# Walking an antibody Fv across a krill C-type lectin domain, mutation by mutation

The target here was a C-type lectin domain-containing protein from the krill *Meganyctiphanes norvegica*, and the binder was an antibody Fv, heavy plus light variable domain. Every structure and every effect on binding below came from a structure prediction model scoring the interface; nothing was measured at the bench.

Target sequence: MWLLHITLLVSIGLANCECPGENVFEEIAGTCYYFSSDRDETADWQGARTICQDMGSLLGMKVDLSELGAEASCMSDGLLMERIAEKGKLYTWLGGTDSSNEGTWHWASSGRSLSIMDSRWLLGDPNGDQKENCLNAVVIGSYHRSYLNDFTCGSVDYFVCQIL

Starting design, heavy then light: VH: QVQLQQSGAELVRPGTSVKVSCKASGYVFTDDAMEWIKQRPGQGLEWIGVIFLDDGDTNYNEKFRVKATLTADKSSSTAYMQLSSLTSDDSAVYFCARGELDYWGQGTLVTVSA VL: DIVMTQAAPSVPVTPGESVSISCRSSKSLSELGSSDFLFWFLQRPGQSPQVLIYRTSNRASGVPDRFSGSGSGTAFTLRISRVEAEDVGVYYCMQLNPNPVTFGSGTRLEIK

A model of the two together, with the target as the first chain:
């Protein structure tokens, strides 16, 4: 009885950090991510968001384009951005937008603010006019780092989904 | 106003080392990177490397990996470049620049002379 | 290493005319995106380089709109319309991706 309860509690604890699907979602610091680059899959921003949400519907979970500052991790957003850089794709969609109010950036799923003063923005970004309303991560190979970048929502990029 | 103030000119002998400083002001020092660039008289520009001021991580042009060492002091908002085993080929103006090279220091002339 | 080539070491120009400065990379800078990490700098005599154009076509703060950048892949152009005396100096292109950062050899703009 006690060993079964302990085993069940450990399994439940691992399930909170355990990612669904064999080699479909990757765990980073307690949060599960789907990297479309692993399958050479691209879409525009809304298409990528829909793909993430459709996966969520199939799994019975909330899934959307990834956000920085996700609560599920005891590690920092730095590990996600580092992993994006390791994938080596120039651009990767994230869940940020200013479409509802130009110049005011927020995370589309949570509604949390993204400051234009955030140190992770690429030089001069966000710099777009009313046509660059979606957020991606851009990789600078000479730095081995990724940065936040405002981009045209209709562009076709790789993307990263997060289980919320 | 972003400003990068470099240390003064150096006249040094072959086989010695020199350390150039770059003091930053007008922004949050740890929010950005510092890069170093070499310019020989009448020559083009060569990238030496970058230091990230949040964690001290570095990436070097392989050509300079043994020659140059990049460091920083967060408390004084100052980045440093040390050049070792100096030769006449190291005579140049050296610039510091903020990440993505948007603001540059005034340059430091290093002259290596027997 | 990516070699950045500026075929013209100098370009003479009459004030008020337009000029284009070319830069070519030894490999395509475009992989899966719409913007390349191609930068343009001006170094006036006795001064540090200053950024003019970042990421191919974006003017840096304070740069007049008579400066424009264009190009993709392996071929890039800085265009200066209505050249003024203050535009004299050496123009460098630079790529920031891939590693290492590399610069072109420079193109000197000279008033004729």
């Amino acid at each position: 009885m006690w060993l079964l309860h302990i085993t069940l509690l450990v399994s439940i604890g691992l399930a909170n950090c355990e990612c669904p699907g064999e080699n479909v979602f990757e765990e980073i610091a307690g949060t599960c991510y789907y990297f479309s680059s692993d399958r050479d899959e691209t879409a525009d921003w809304q298409g990528a968001r829909t793909i993430c949400q459709d996966m969520g519907s199939l799994l019975g979970m909330k899934v959307d384009l990834s956000e920085l500052g996700a609560e599920a991790s005891c590690m920092s957003d730095g590990l996600l951005m580092e992993r994006i850089a390791e994938k080596g794709k120039l651009y990767t969609w994230l869940g940020g937008t200013d479409s509802s109010n130009e110049g005011t950036w927020h995370w589309a799923s949570s509604g949390r603010s993204l400051s234009i003063m955030d140190s992770r923005w690429l030089l001069g970004d966000p710099n777009g006019d009313q046509k660059e309303n979606c957020l991606n991560a851009v990789v600078i190979g000479s730095y081995h780092r990724s940065y936040l970048n405002d981009f045209t929502c209709g562009s076709v990029d790789y993307f990263v989904c997060q289980i919320l | 106003q972003v400003q990068l103030q470099q240390s003064g000119a150096e006249l040094v002998r072959p086989g010695t080392s020199v350390k150039v400083s770059c003091k930053a002001s007008g922004y949050v020092f740890t929010d950005d990177a510092m890069e170093w660039i070499k310019q020989r008289p009448g020559q083009g520009l060569e990238w030496i490397g970058v230091i990230f001021l949040d964690d001290g991580d570095t990436n070097y042009n392989e050509k300079f990996r043994v020659k140059a060492t990049l460091t920083a002091d967060k408390s004084s908002s100052t980045a440093y470049m040390q050049l070792s085993s100096l030769t006449s080929d190291d005579s140049a103006v050296y610039f510091c620049a903020r990440g993505e090279l948007d603001y540059w220091g005034q340059g430091t002339l290093v002259t290596v002379s027997a | 290493d990516i070699v950045m080539t500026q075929a013209a070491p100098s370009v003479p120009v009459t004030p008020g005319e337009s000029v284009s400065i070319s830069c070519r990379s030894s490999k395509s800078l475009s992989e899966l995106g719409s913007s390349d990490f191609l930068f343009w700098f001006l170094q006036r005599p006795g001064q540090s380089p200053q950024v003019l154009i970042y990421r191919t076509s974006n003017r840096a703060s304070g740069v007049p709109d008579r400066f424009s950048g264009s190009g993709s892949g392996t071929a890039f152009t800085l265009r200066i319309s209505r050249v003024e005396a203050e535009d004299v100096g050496v123009y460098y292109c630079m790529q920031l991706n891939p590693n290492p950062v590399t610069f072109g050899s420079g193109t000197r703009l000279e008033i004729k």

Numbering runs sequentially along each chain, so it won't match Kabat or IMGT.

In the starting model, the heavy chain sat over the target's Tyr143 and Arg145. Heavy Glu35, Val50 and Phe52 lay against Tyr143, while heavy Asp54 and Asp55 formed salt bridges with Arg145. Heavy Glu100, in CDR-H3, reached the target's Leu122, Leu123 and Ile140. On the light chain, Phe37 filled a greasy patch made by the target's Leu122, Val138 and Ile140, Arg55 paired with Asp125, and the CDR-L3 loop ran along Gly141 and Ser142, largely through backbone hydrogen bonds.

Each candidate below was built on the baseline, meaning the best design up to that point.

## Light F37Y/P98A/N99F

Model output for light F37Y/P98A/N99F: strongly impaired predicted binding, so the baseline stayed put. Light Phe37 had been buried against the target's Leu122, Val138 and Ile140, and light Pro98 and Asn99 had made backbone hydrogen bonds to Ser142. The model found no arrangement it trusted for the variant, so the new contacts can't be read. One plausible factor is tyrosine's hydroxyl, a polar group brought to a nonpolar patch.

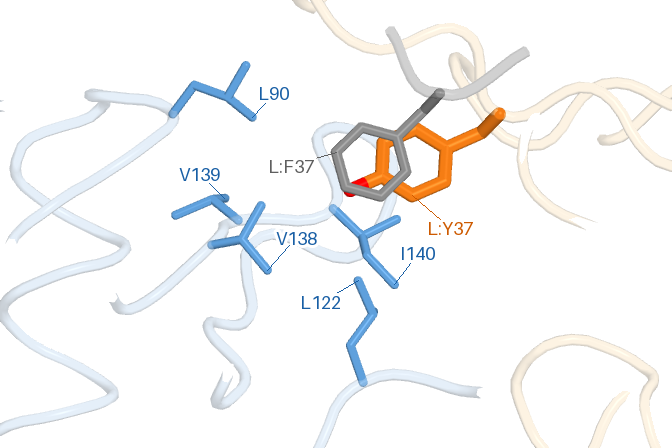
Light F37Y, with the old side chain gray and the new one orange, near the target's Leu122, Val138 and Ile140 in blue. Throughout, dashed lines are the polar contacts of just the one model drawn; the description keeps to bonds found in a majority of the models.

## Heavy D31P/F52L

Binding was examined for the heavy D31P/F52L variant, and the predicted result was a large loss relative to the baseline, which was kept. Both residues sit in heavy-chain CDRs. Asp31 had rested on the target's Ser119, and Phe52 on Tyr143 and Arg145. Again the model gave no dependable placement. Leucine is smaller than phenylalanine and has no aromatic ring to set against Tyr143, which may have contributed, but the pair was never separated.

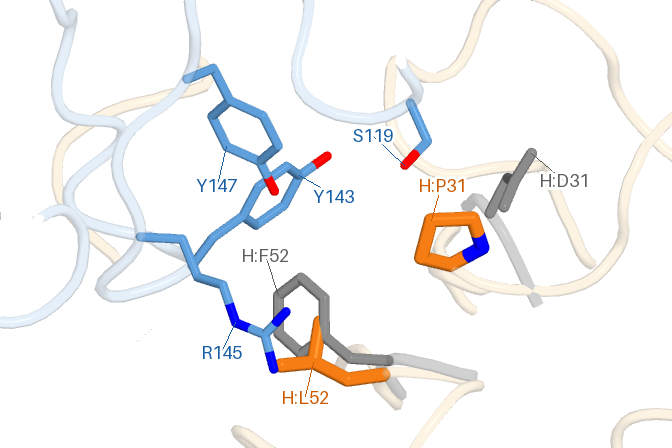
Heavy F52L and D31P, laid onto the earlier design's pose, near the target's Ser119, Tyr143 and Arg145.

## Heavy E100R with light P100T

With heavy E100R and light P100T applied together, predicted binding went down sharply, and neither mutation was carried forward. Heavy Glu100 had touched the target's Leu122, Leu123 and Ile140, with its side chain hydrogen-bonded to the backbone of Leu123. Light Pro100 had only grazed Ser142. The variant's pose was too uncertain to interpret. My inference is that arginine's positive charge was a poor match for those nonpolar neighbors.

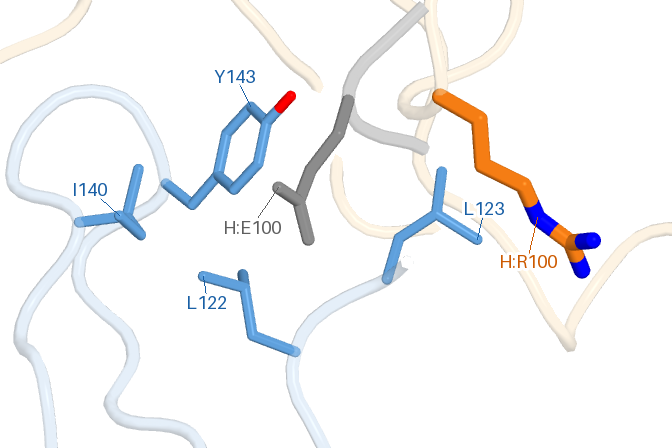
Heavy E100R near the target's Leu122, Leu123, Ile140 and Tyr143.

## Light S34L/S35R

Versus the baseline, light S34L/S35R was predicted to bind about equally well, so the baseline was left unchanged. In CDR-L1, Leu34 gained packing against the target's Tyr91 and Phe151, which Ser34 had hardly met. Arg35 lost the backbone hydrogen bond that Ser35 had made to Tyr91, and only skimmed a mostly polar group including Asp125 and Glu132. The gain and the loss may simply have offset each other.

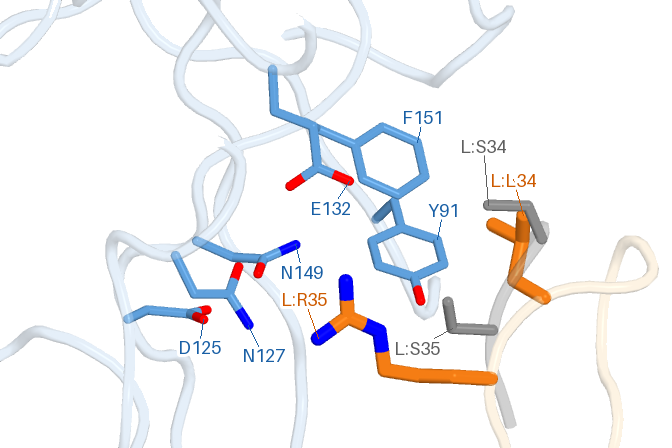
Light S35R and S34L near the target's Tyr91, Asp125, Glu132 and Phe151.

## Heavy G99D with light F37Y/N99E

With heavy G99D and light F37Y/N99E, this binder was predicted to grip the target worse, and the baseline held. Heavy Gly99 had lain close to the target's Tyr143 without much contact. Light Phe37 was again taken out of its nonpolar patch, and light Asn99 gave way to a longer, negatively charged residue beside Ser142. No reliable pose emerged, so the contacts can't say which mutation did the damage.

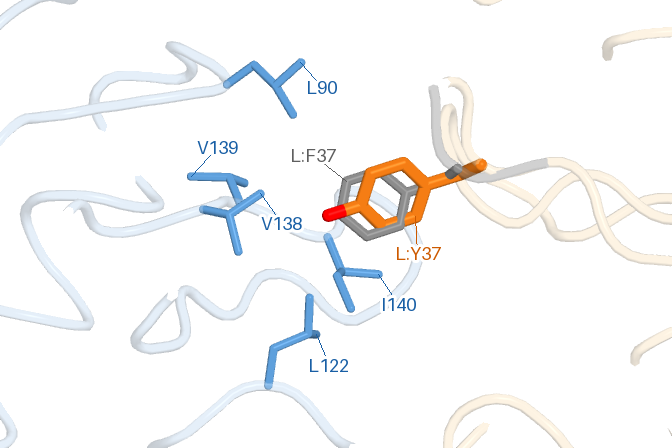
Light F37Y near the target's Leu122, Val138 and Ile140.

## Heavy D31H/F52Y/D57Q with light V101N

Model output for heavy D31H/F52Y/D57Q plus light V101N: badly impaired predicted binding, with nothing carried forward. Heavy Phe52 had covered the target's Tyr143 and Arg145, heavy Asp57 had sat at the edge of Arg145, and light Val101 had made a backbone hydrogen bond to Ser142. The model couldn't settle the variant's pose. D57Q removed a negative charge near the positive Arg145, a likely cost, though four changes at once hide its share.

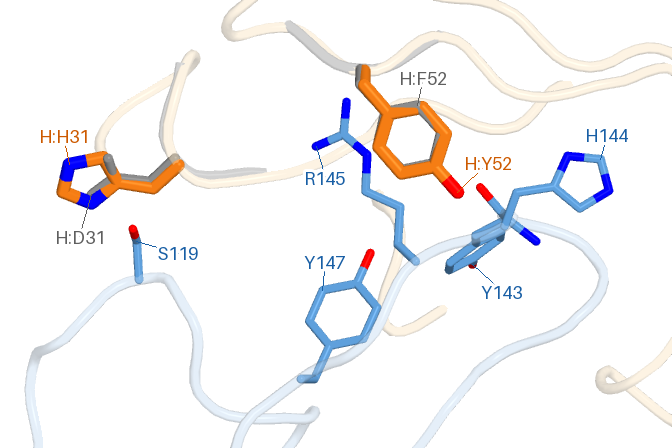
Heavy F52Y and D31H, laid onto the earlier design's pose, near the target's Ser119, Tyr143 and Arg145.

## Heavy D102S with light N99D

Binding was examined for the variant with heavy D102S and light N99D, and the predicted result was a gain over the baseline. Both mutations were carried forward. Light Asp99 touched the target's Gly141 and Ser142 and picked up a hydrogen bond to His144, an interaction Asn99 had lacked. Heavy Ser102 made less contact with Leu123 than Asp102 had. The new polar partner at His144 probably helped, but the two mutations weren't tested apart.

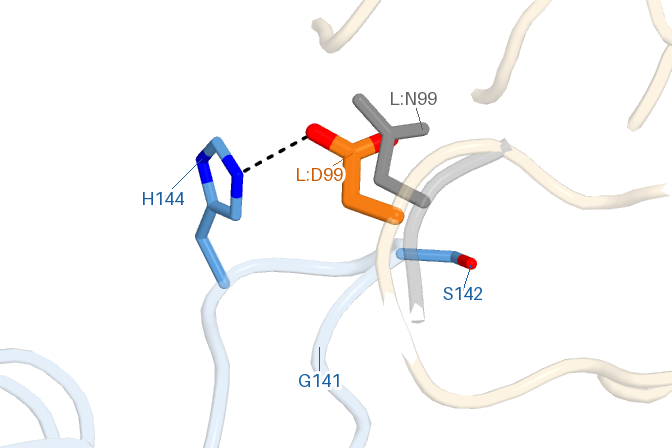
Light N99D near the target's Gly141, Ser142 and His144.

## Light L32N/L96S/N97P/P100E

With light L32N/L96S/N97P/P100E applied, predicted binding went down, and the baseline was retained. Leu96 had packed on the target's Ile140 and Tyr143; Ser96 merely brushed Ser142. Asn97's side chain had hydrogen-bonded to the backbone of Val139 and Gly141, and Pro97 made no such bond. Light Asp99 also lost its link to His144. Swapping a greasy leucine for a small polar serine likely hurt, alongside the other losses.

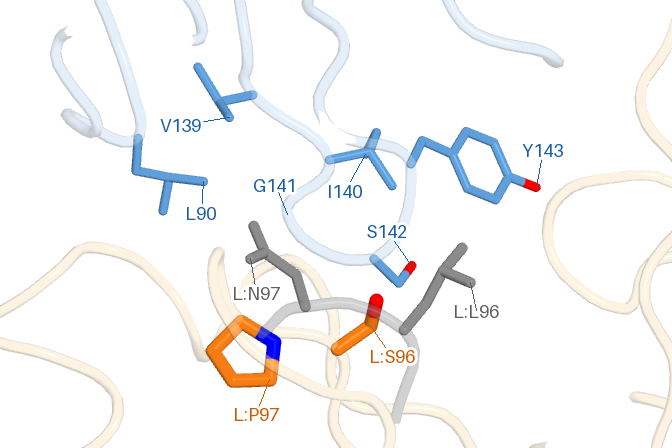
Light N97P and L96S near the target's Val139, Ile140, Gly141 and Tyr143.

## Heavy V50P/G99T with light F37N/L96G

Versus the baseline, heavy V50P/G99T with light F37N/L96G was predicted to bind far worse, so all four were dropped. Heavy Val50 had packed on the target's Tyr143. Light Phe37 and Leu96 had covered nonpolar residues including Ile140, and Leu96 had also made a backbone hydrogen bond to Ser142. The variant had no trustworthy pose. Losing two large hydrophobic side chains from the light chain is a reasonable suspect.

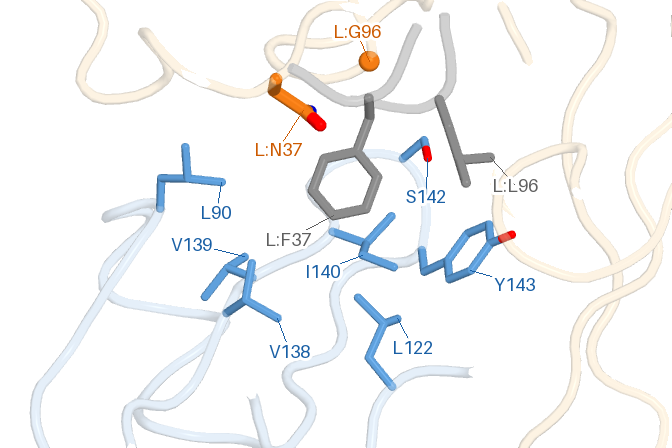
Light F37N and L96G near the target's Leu122, Val138, Ile140 and Tyr143.

## Heavy D31R with light S34T/D36Y

With heavy D31R and light S34T/D36Y, this binder was predicted to grip the target better, and all three became part of the baseline. Light Asp36 had touched nothing on the target; Tyr36 packed on Tyr91, Leu122 and Val138 and hydrogen-bonded to Asn149. Heavy Arg31 now rested on Ser119, and light Thr34 kept contact with Tyr91 but lost Ser34's hydrogen bond to it. Replacing an idle charge with a large aromatic was probably useful, though it wasn't isolated.

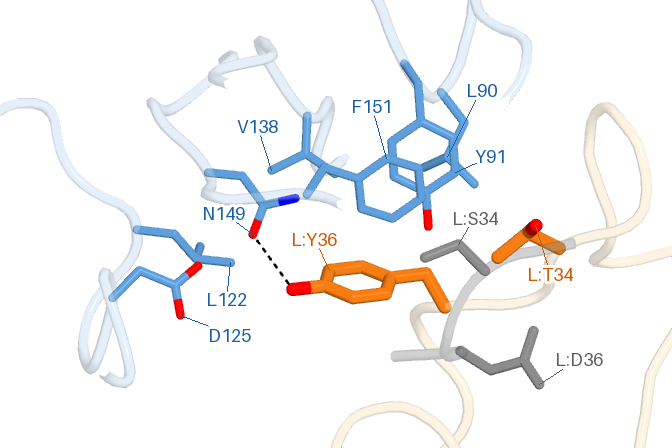
Light D36Y and S34T near the target's Tyr91, Leu122, Val138 and Asn149.

## Heavy F29S with light N97Q

Model output for heavy F29S with light N97Q: essentially unaltered predicted binding, so the baseline didn't move. Heavy residue 29 made no target contact before or after. Light Gln97 packed on the target's Leu90 and made backbone-to-backbone hydrogen bonds with Gly141 and Ser142, in place of Asn97's side-chain bonds to the backbone of Val139 and Gly141. One polar amide had replaced another, which may be why little changed.

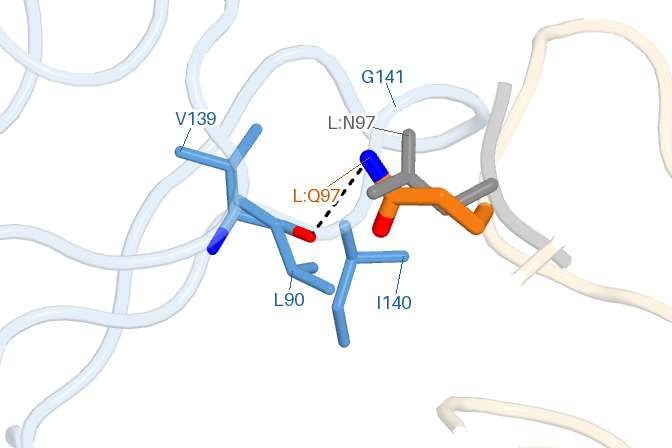
Light N97Q near the target's Leu90, Val139, Ile140 and Gly141.

## Heavy E35V/E100Q with light Y36F

Binding was examined for the variant with heavy E35V/E100Q and light Y36F, and the predicted result was a loss relative to the baseline, which was kept. Val35 still packed on the target's Tyr143 but couldn't replace Glu35's hydrogen bond to it, a likely part of the cost. Gln100 actually gained contacts, including Leu122 and Leu123, while Phe36 lost the hydrogen bond to Asn149 and most of its packing. The whole pose shifted, which blurs any assignment.

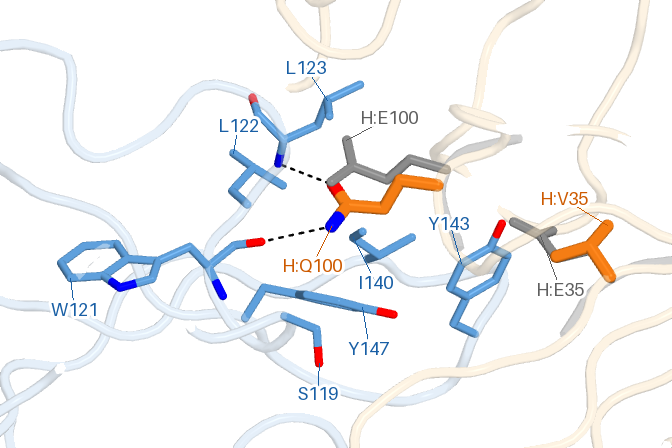
Heavy E100Q and E35V, with the old binder laid onto the new pose, near the target's Trp121, Leu122, Ile140 and Tyr143.

## Heavy R31N/E100V/S102Y with light T34S

With heavy R31N/E100V/S102Y and light T34S applied, predicted binding went down, and the baseline stood. Val100 packed on the target's Leu122, Ile140 and Tyr143, so the contacts at that position don't explain the drop. Tyr102 touched nothing, and Ser34 gave up Thr34's packing on Tyr91. The pose shifted as well, costing light Glu31 and Leu32 some of their contacts. Those light-chain losses may account for the result.

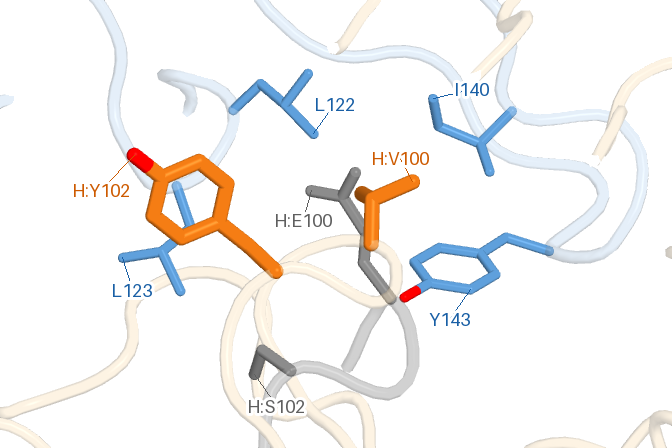
Heavy E100V and S102Y near the target's Leu122, Leu123, Ile140 and Tyr143.

## Heavy F29S/E100L with light S35P/N97Q

Versus the baseline, heavy F29S/E100L with light S35P/N97Q was predicted to bind better, and all four were carried forward. Leu100 packed on the target's Leu122 and Tyr143, a sensible nonpolar match. Pro35 made a backbone hydrogen bond to Tyr91, and Gln97's side chain bonded to Tyr91 and to the backbone of Val139. F29S and N97Q had been neutral as a pair, so the gain seems to have needed E100L, S35P or both.

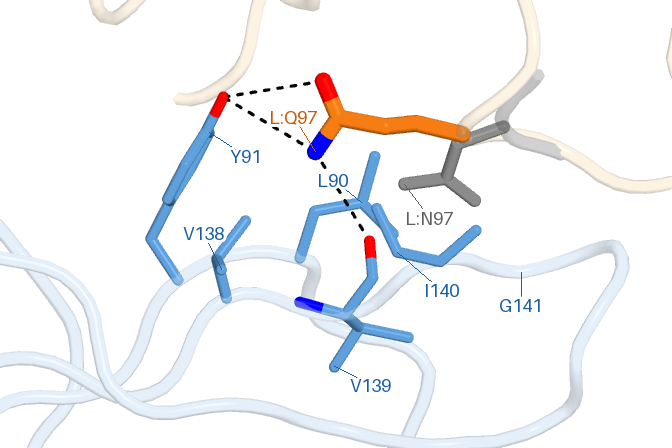
Light N97Q near the target's Leu90, Tyr91, Val139 and Gly141.

## Light L32I/Y36N/R55F/D99Y

With light L32I/Y36N/R55F/D99Y, this binder was predicted to grip the target far worse, and the baseline was kept. Phe55 packed on the target's Leu122 but, being uncharged, couldn't keep Arg55's salt bridge with Asp125, probably a real cost. Ile32 and Asn36 lost their predecessors' target contacts, and Tyr99 no longer hydrogen-bonded to His144. The four effects can't be ranked.

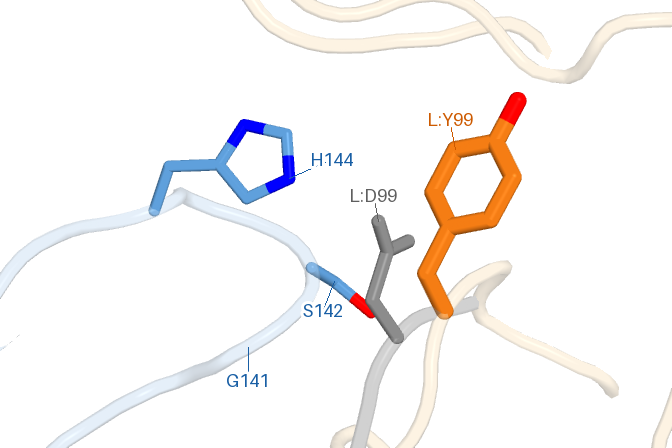
Light D99Y near the target's Gly141, Ser142 and His144.

## The design left standing

The overall best was the heavy F29S/E100L, light S35P/N97Q candidate, which also carried heavy D31R/D102S and light S34T/D36Y/N99D from earlier rounds. It was predicted to bind far better than the starting design, with a confident modelled interface.

Final design, heavy then light: VH: QVQLQQSGAELVRPGTSVKVSCKASGYVSTRDAMEWIKQRPGQGLEWIGVIFLDDGDTNYNEKFRVKATLTADKSSSTAYMQLSSLTSDDSAVYFCARGLLSYWGQGTLVTVSA VL: DIVMTQAAPSVPVTPGESVSISCRSSKSLSELGTPYFLFWFLQRPGQSPQVLIYRTSNRASGVPDRFSGSGSGTAFTLRISRVEAEDVGVYYCMQLQPDPVTFGSGTRLEIK

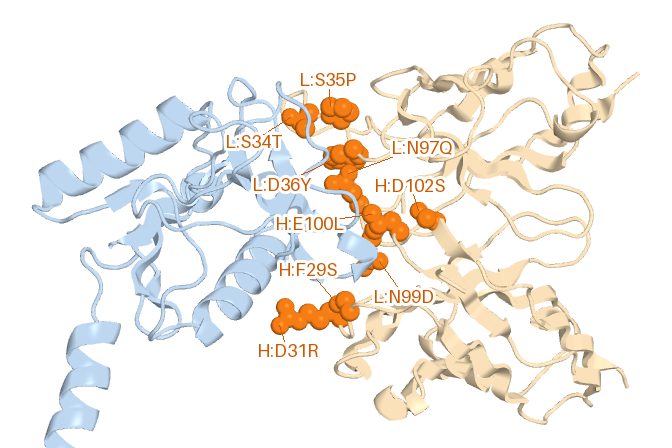
The whole final complex, with the target pale blue, the binder pale orange and the side chains that differ from the start shown as orange spheres.

## What the predictions favor on this target

The predictions favored a nonpolar center with charged and polar contacts around it. Light Phe37 and Leu96 covered the target's Leu122, Val138 and Ile140, and every candidate that replaced either one lost, always with other mutations present. I'd keep both large and hydrophobic. Heavy Val50 and Phe52 belonged against Tyr143, and heavy Glu35 was worth keeping for its hydrogen bond there.

At heavy 100, leucine appeared in a winning set, while arginine, glutamine and valine appeared in losing ones. That leans toward a nonpolar residue of leucine's size and away from positive charge, but it isn't proof.

Around the edge, charge should complement the target: acids at heavy 55 and 57 facing Arg145, and arginine at light 55 facing Asp125. Light 99 favored aspartate, which reached His144; phenylalanine, glutamate and tyrosine all sat in losing sets. Light 36 favored tyrosine over phenylalanine or asparagine, and light 97 accepted asparagine or glutamine but not, it seems, proline.

The main things to avoid were polar replacements in the nonpolar center and the loss of charges that already had partners. Most mutations traveled in groups, so single-mutation tests would be the natural next step, followed by an actual binding assay.